# Nanobody edits against a Vulcanisaeta rhodanese-like protein

Target, a rhodanese-like domain-containing protein from Vulcanisaeta: MLGTSDVEIDHVPENAVVIDLRSRSEYEAWHYPGAVNVDVDELVSTAEAMGRDKVYVLYCSRGLSSRWGALELRRLGFKAFSIDINRLRRSS

Starting nanobody: EVQLVESGGGLVQAGESLRLSCAASGSVSSFDGAGWYRQPPGKQREGVAAIFLSGETLYAESVKGRFAISKANAKNTVYLQMNSLRPEDTAVYYCKVGIGRAIYWGQGTQVTVSS

In silico complex, binder last:
Amino acid sequence: MLGTSDVEIDHVPENAVVIDLRSRSEYEAWHYPGAVNVDVDELVSTAEAMGRDKVYVLYCSRGLSSRWGALELRRLGFKAFSIDINRLRRSS
Amino acid sequence: EVQLVESGGGLVQAGESLRLSCAASGSVSSFDGAGWYRQPPGKQREGVAAIFLSGETLYAESVKGRFAISKANAKNTVYLQMNSLRPEDTAVYYCKVGIGRAIYWGQGTQVTVSS
């Protein structure tokens, strides 16, 4: 049930704000084009600054932080999803 | 004013168990979501386990089968049972709770697992 909830998606929707929750060094080595590197404890404040009219797509290295972060954003009224980083590397 | 009180950390041998607790004080409603992140030495904070209002849980793949998260709503407390501990589990563990629109982080508790 957990890994198959509606919070996970398999592609980045058009005009989505993509957020990379990984470390700065991982982000600098590679990131999805246009992704913003955001620490997990800055996720909500970043989304508040960017607005509720956006769709947020989050990824991390191991899946929990992005799933939990997306669920938190949804609870606060944002449109948010989590995506497996491996789907992003294949589609770039 | 919500304050989080974390406890249960310490130094243990590989294979042993610890139980972390995170209790919210003050006038609080029940948690909308709660759990732990951890920060291993020299690495980024990573999610470990979460439990939501529905009772649904999420676990990092590296801890599935070894860690169990639970909550006691009447005490506004979330627990993390950590079994079969490994040196890789060494980290500062931070409780994170959601109450309404607010998110709170604990101060962190050190867990050290020696081989």

The site is mostly helical, with exposed nonpolar residues (L64, W68, L71) beside charged ones (E72, R75). All structures and binding outcomes here come from a prediction model, with nothing measured. Numbering is sequential along each chain. Every trial edits the incumbent, the best nanobody so far, and is compared with it.

## CDR2 and the neighbouring loops

Trial 1 changes T to V at position 57 and L to I at 58 in CDR2, and I to R at 103 in CDR3. Predicted binding is essentially unchanged. I58 keeps leucine's contact with target L64 and adds T4 and W68, while R103 forms a salt bridge with target E72. Position 57 stays clear of the target. A backbone hydrogen bond from binder G100 to target R75 disappears, perhaps offsetting the gains. The starting design remains the incumbent.

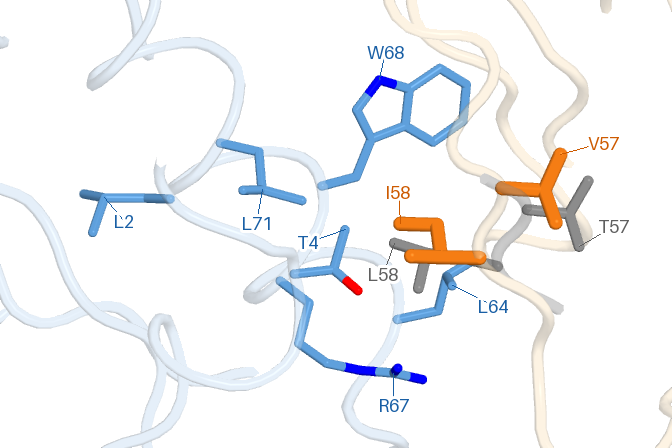
L58I and T57V near target L64, R67 and W68, with old side chains gray, new ones orange and target residues blue. Here and below, any dashes link polar atoms that lie close in one sampled model; the description keeps to bonds found in a majority of the models.

Trial 2 puts Q for L at position 58 and N for I at 103. Predicted binding is greatly reduced, with no reliable placement of the nanobody. The original side chains lie against target L64 and E72 respectively. Polar amides may cover those surfaces poorly, though either edit could be responsible.

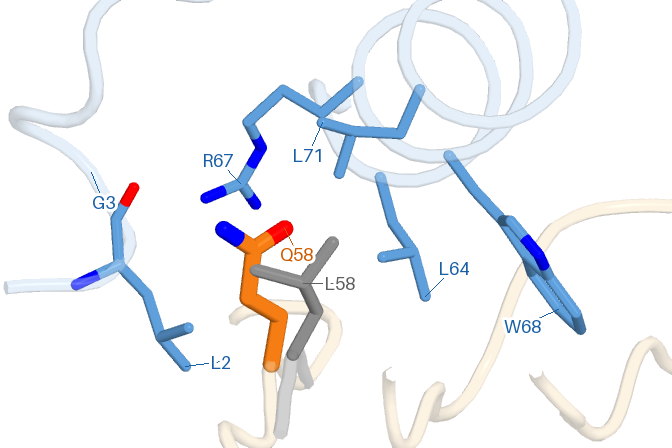
L58Q near target L64, W68 and L71, overlaid on the earlier pose.

Trial 3 changes G to F at position 35 (CDR1), Y to I at 59 (CDR2) and G to A at 98 (CDR3). The result is much reduced predicted binding and an uncertain complex. All three originals only graze the target, G35 at W68. A phenyl ring there might find no room, but that edit is not tested alone.

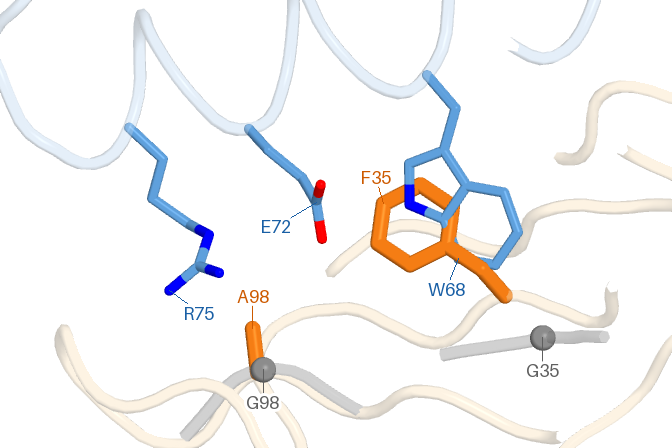
G35F and G98A near target W68, E72 and R75, overlaid on the earlier pose.

Trial 4 combines E to M at position 56 (CDR2) with R to V at 101 and I to K at 103 (CDR3). Predicted binding is sharply reduced, and the model settles on no clear arrangement. Beforehand, E56 skims target L2, R101 rests against L76 and I103 against E72. Arginine is tolerated at 103 in trial 1, so positive charge there is an unlikely explanation by itself.

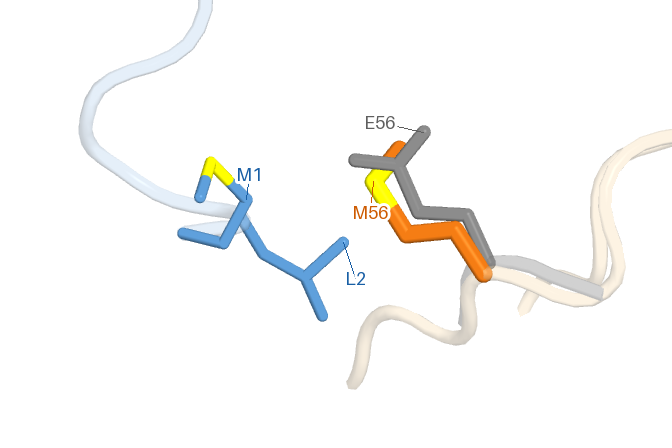
E56M near target M1 and L2, overlaid on the earlier pose.

## The loops facing target W68, E72 and R75

Trial 5 changes G to N at position 33 in CDR1. Predicted binding is improved. Glycine makes no lasting contact, whereas asparagine hydrogen-bonds to target W68 and E72. Its short amide can both donate and accept hydrogen bonds, which plausibly suits this pairing of indole and carboxylate. Binder I103 also gains contact with target V44. This variant becomes the incumbent.

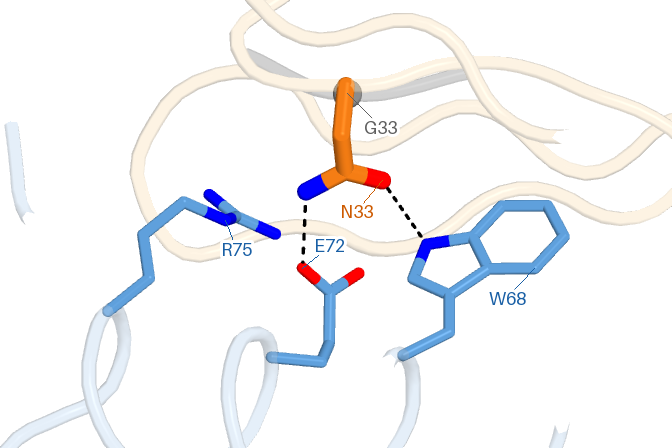
G33N beside target W68, E72 and R75.

Trial 6, G to R at position 100 in CDR3, leaves predicted binding about the same. Both residues hydrogen-bond to target R75 through their backbone, which needs no particular side chain. Extra packing elsewhere brings no clear benefit, and the incumbent keeps glycine.

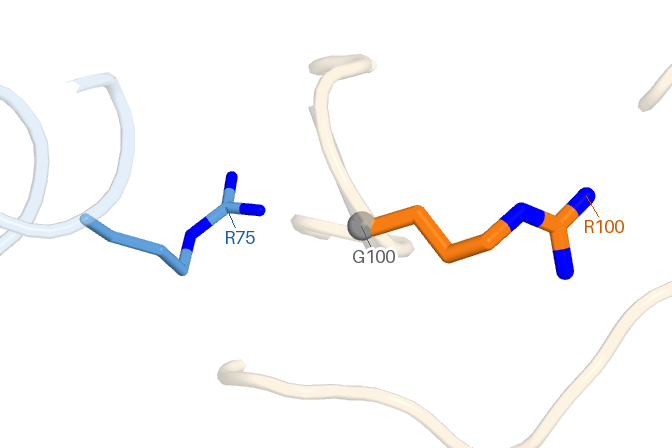
G100R beside target R75.

Trial 7 makes three CDR2 edits: F to V at position 52, E to L at 56 and L to Y at 58. Predicted binding is heavily reduced, and the docking becomes unreliable. In the incumbent, F52 covers target T4, W68 and L71, E56 hydrogen-bonds to T4, and L58 meets T4, L64 and R67. Shrinking the first, making the second nonpolar and enlarging the third could each disturb this patch.

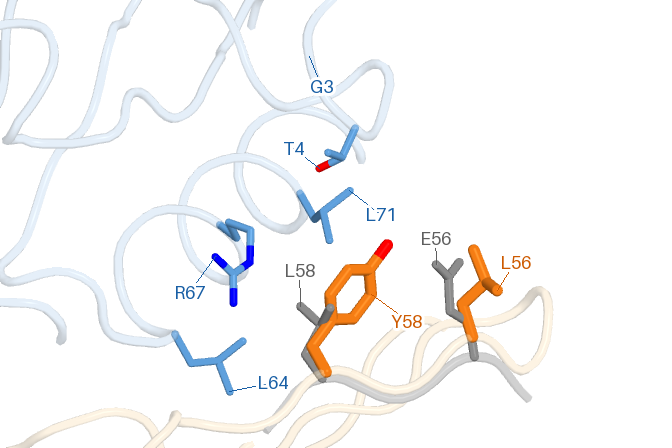
L58Y and E56L near target T4, L64, R67 and L71.

Trial 8 changes D to S at position 32 (CDR1) and S to D at 54 (CDR2). Predicted binding is reduced. S32 still touches target R75 but lacks the charge for aspartate's salt bridge, and D54 finds no steady partner. Binder N33 also loses its hydrogen bond to target W68. The missing salt bridge is a likely contributor, though the edits are not separated.

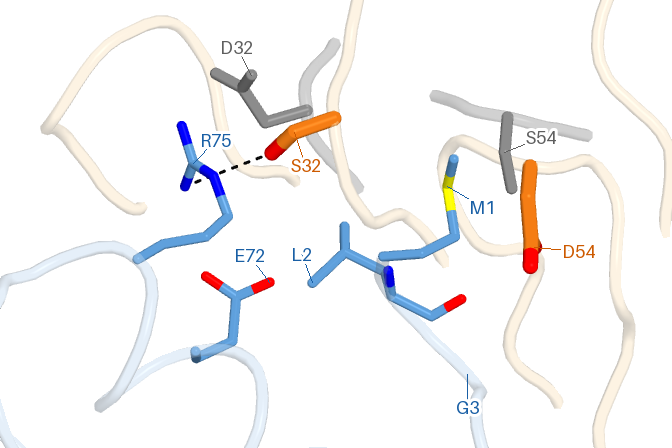
D32S and S54D with target M1, L2, E72 and R75.

Trial 9 replaces F with L at position 52 in CDR2, and predicted binding is reduced. Leucine retains target L71 but loses T4 and W68. The hydrogen bonds from binder N33 to target W68 and from binder E56 to the T4 backbone go too. The broad ring apparently helps seat its neighbours as well as covering the surface.

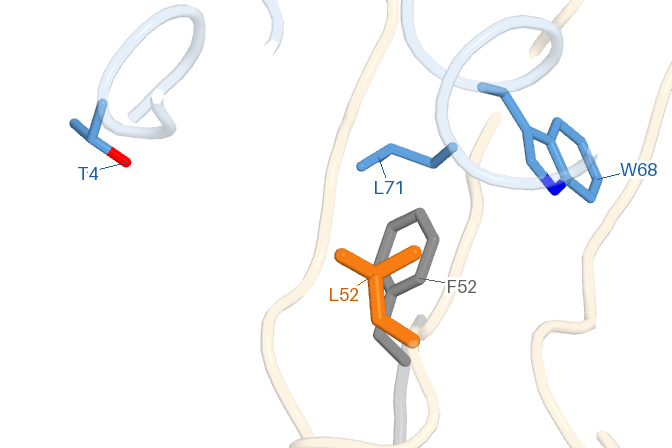
F52L beside target T4, W68 and L71.

Trial 10 changes N to A at position 33 in CDR1, plus G to D at 100 and R to D at 101 in CDR3. Predicted binding is strongly reduced, with no trustworthy complex. Alanine cannot make N33's side-chain hydrogen bonds. Although R101 sits near the like-charged target R52, the new aspartates bring negative charge to a loop facing target E72. Blame cannot be assigned to one edit.

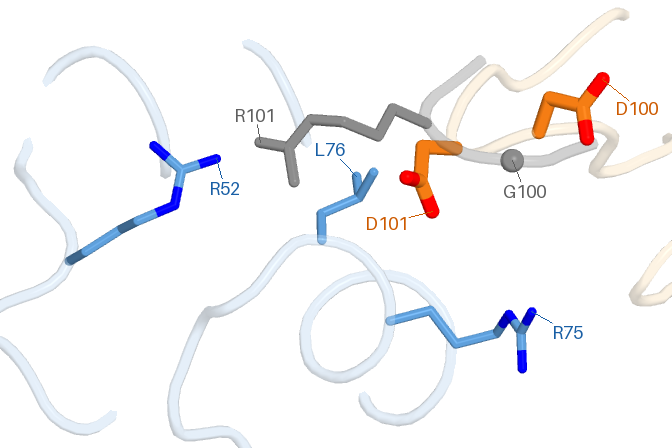
R101D and G100D near target R52, R75 and L76.

Trial 11 pairs Y to L at position 59 (CDR2) with G to R at 98 (CDR3). Predicted binding is improved. Position 59 remains marginal to target L64 and R67, but R98 lies against target E72 and forms a salt bridge that glycine cannot. The framework shifts too: binder Y37 replaces G47 in hydrogen-bonding to target S65, and binder R45 pairs with target D39. R98 is the likelier contributor, without being isolated. Both edits enter the incumbent.

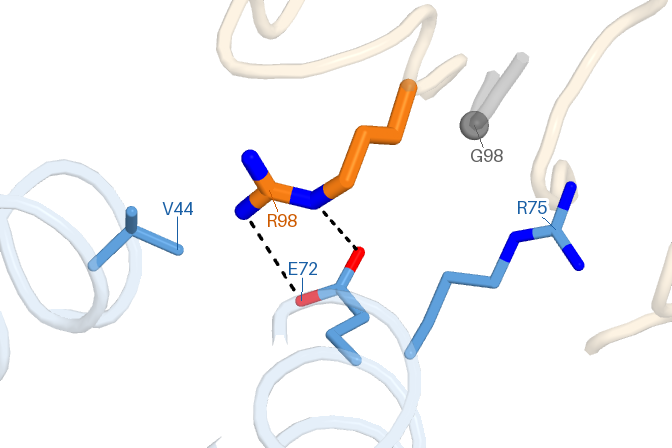
G98R near target V44, E72 and R75.

## The nonpolar patch and its rim

Trial 12 changes L to E at position 58 in CDR2. Predicted binding is greatly reduced, and the nanobody's position becomes uncertain. Leucine here nestles among target L64, R67, W68 and L71. Burying a carboxylate in that largely nonpolar setting is probably costly, even with R67 nearby.

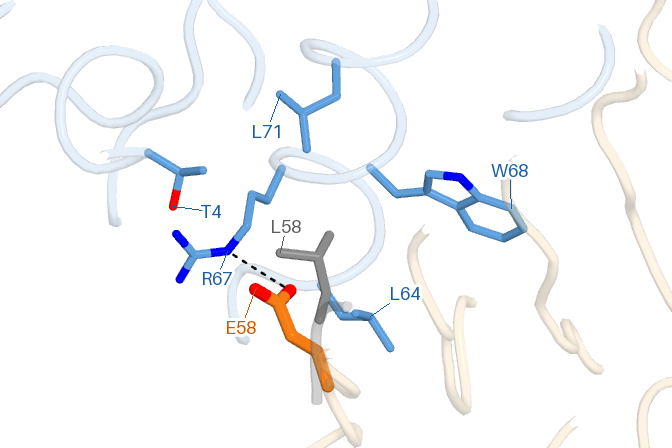
L58E among target L64, R67, W68 and L71.

Trial 13 changes V to I at position 28 (CDR1), L to R at 53 (CDR2) and G to R at 100 (CDR3). Predicted binding is improved, although the contacts do not explain why. Position 28 stays off the target, R100 only brushes target L76, and R53 approaches the like-charged target R75, which leucine grazed. Binder R45 even loses its salt bridge to target D39. All three edits carry forward.

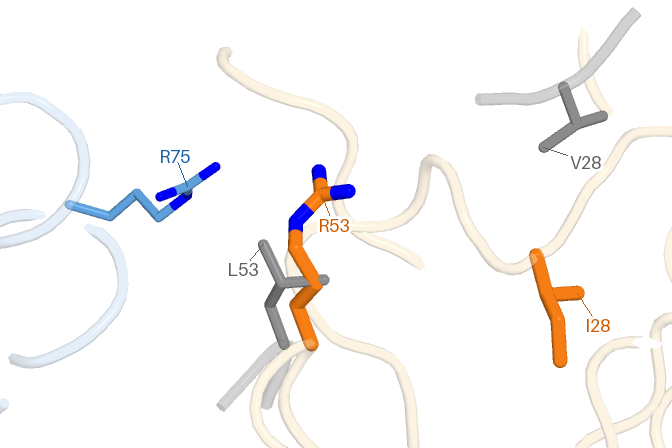
L53R and V28I, with target R75.

Trial 14 puts F for N at position 33 (CDR1) and R for K at 96 (CDR3). Predicted binding is much reduced, leaving no dependable binding mode. Phenylalanine cannot reproduce N33's hydrogen bonds to target W68 and E72. K96 lies against W68 and forms a salt bridge with E72, and arginine keeps the charge but adds bulk. Either edit may crowd this spot.

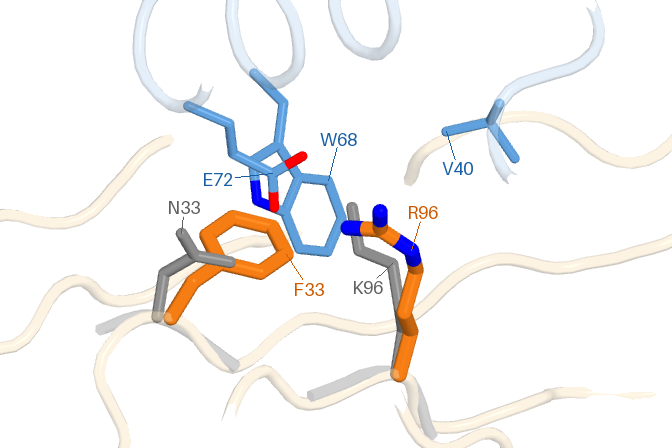
N33F and K96R near target V40, W68 and E72, overlaid on the earlier pose.

Trial 15, A to F at position 50 in CDR2, gives sharply reduced predicted binding and no convincing placement. Alanine's methyl group already touches target W68, so a ring probably does not fit.

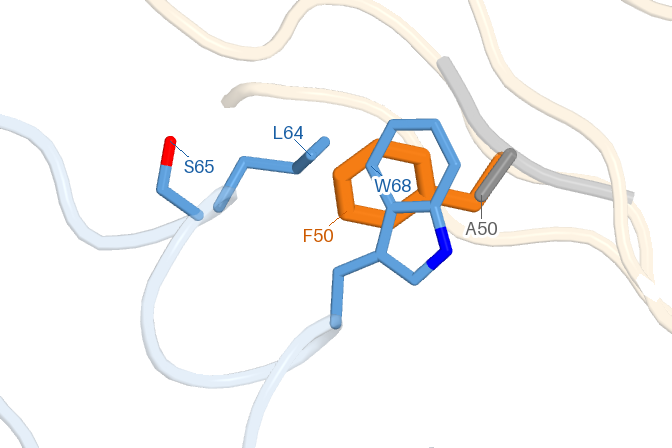
A50F near target L64, S65 and W68, overlaid on the earlier pose.

Trial 16 changes F to M at position 52 in CDR2. Predicted binding is greatly reduced, and the complex is poorly defined. Methionine is nonpolar but flexible, lacking the flat face that phenylalanine presents to target W68 and L71. Together with the leucine result, this suggests that shape matters here beyond hydrophobicity.

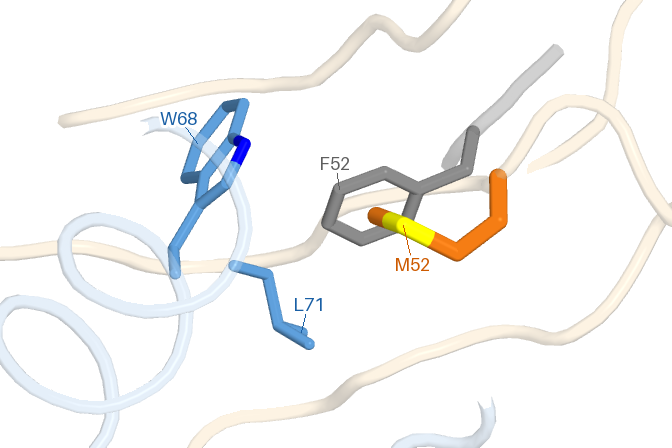
F52M beside target W68 and L71.

## What the target wants

The best design overall comes from trial 13 and carries V28I, G33N, L53R, Y59L, G98R and G100R. Its interface is confidently modelled, and its predicted binding is greatly improved over the start.

Final nanobody: EVQLVESGGGLVQAGESLRLSCAASGSISSFDNAGWYRQPPGKQREGVAAIFRSGETLLAESVKGRFAISKANAKNTVYLQMNSLRPEDTAVYYCKVRIRRAIYWGQGTQVTVSS

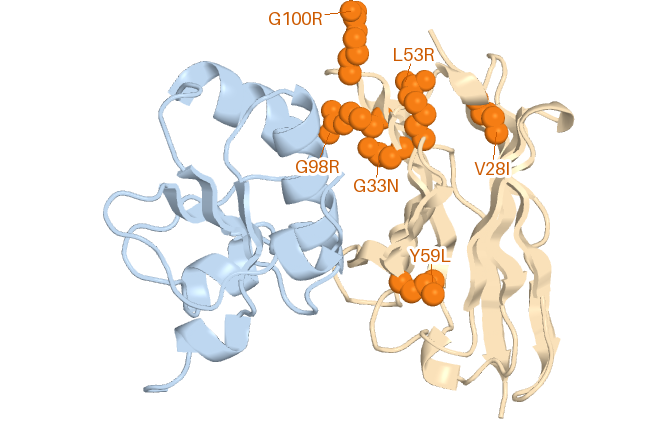
The final complex, with the target pale blue, the binder pale orange and side chains that differ from the start as orange spheres.

The predictions favor a close nonpolar fit around target L64, W68 and L71: a small residue at binder position 50, phenylalanine at 52 and a branched aliphatic side chain at 58. Beside that patch they favor asparagine at 33, hydrogen-bonding to target W68 and E72. The best model also matches charges, with binder K96 and R98 on target E72, D32 on target R75 and R101 on target E48. Framework Y37, Q44, E46 and W105 add contacts but are never varied.

The clearest things to avoid, each predicted from a single edit, are a bulky ring at 50, leucine or methionine at 52, and negative charge at 58. Combined edits also suggest caution about removing the acid at 32, losing the amide at 33 or making CDR3 acidic.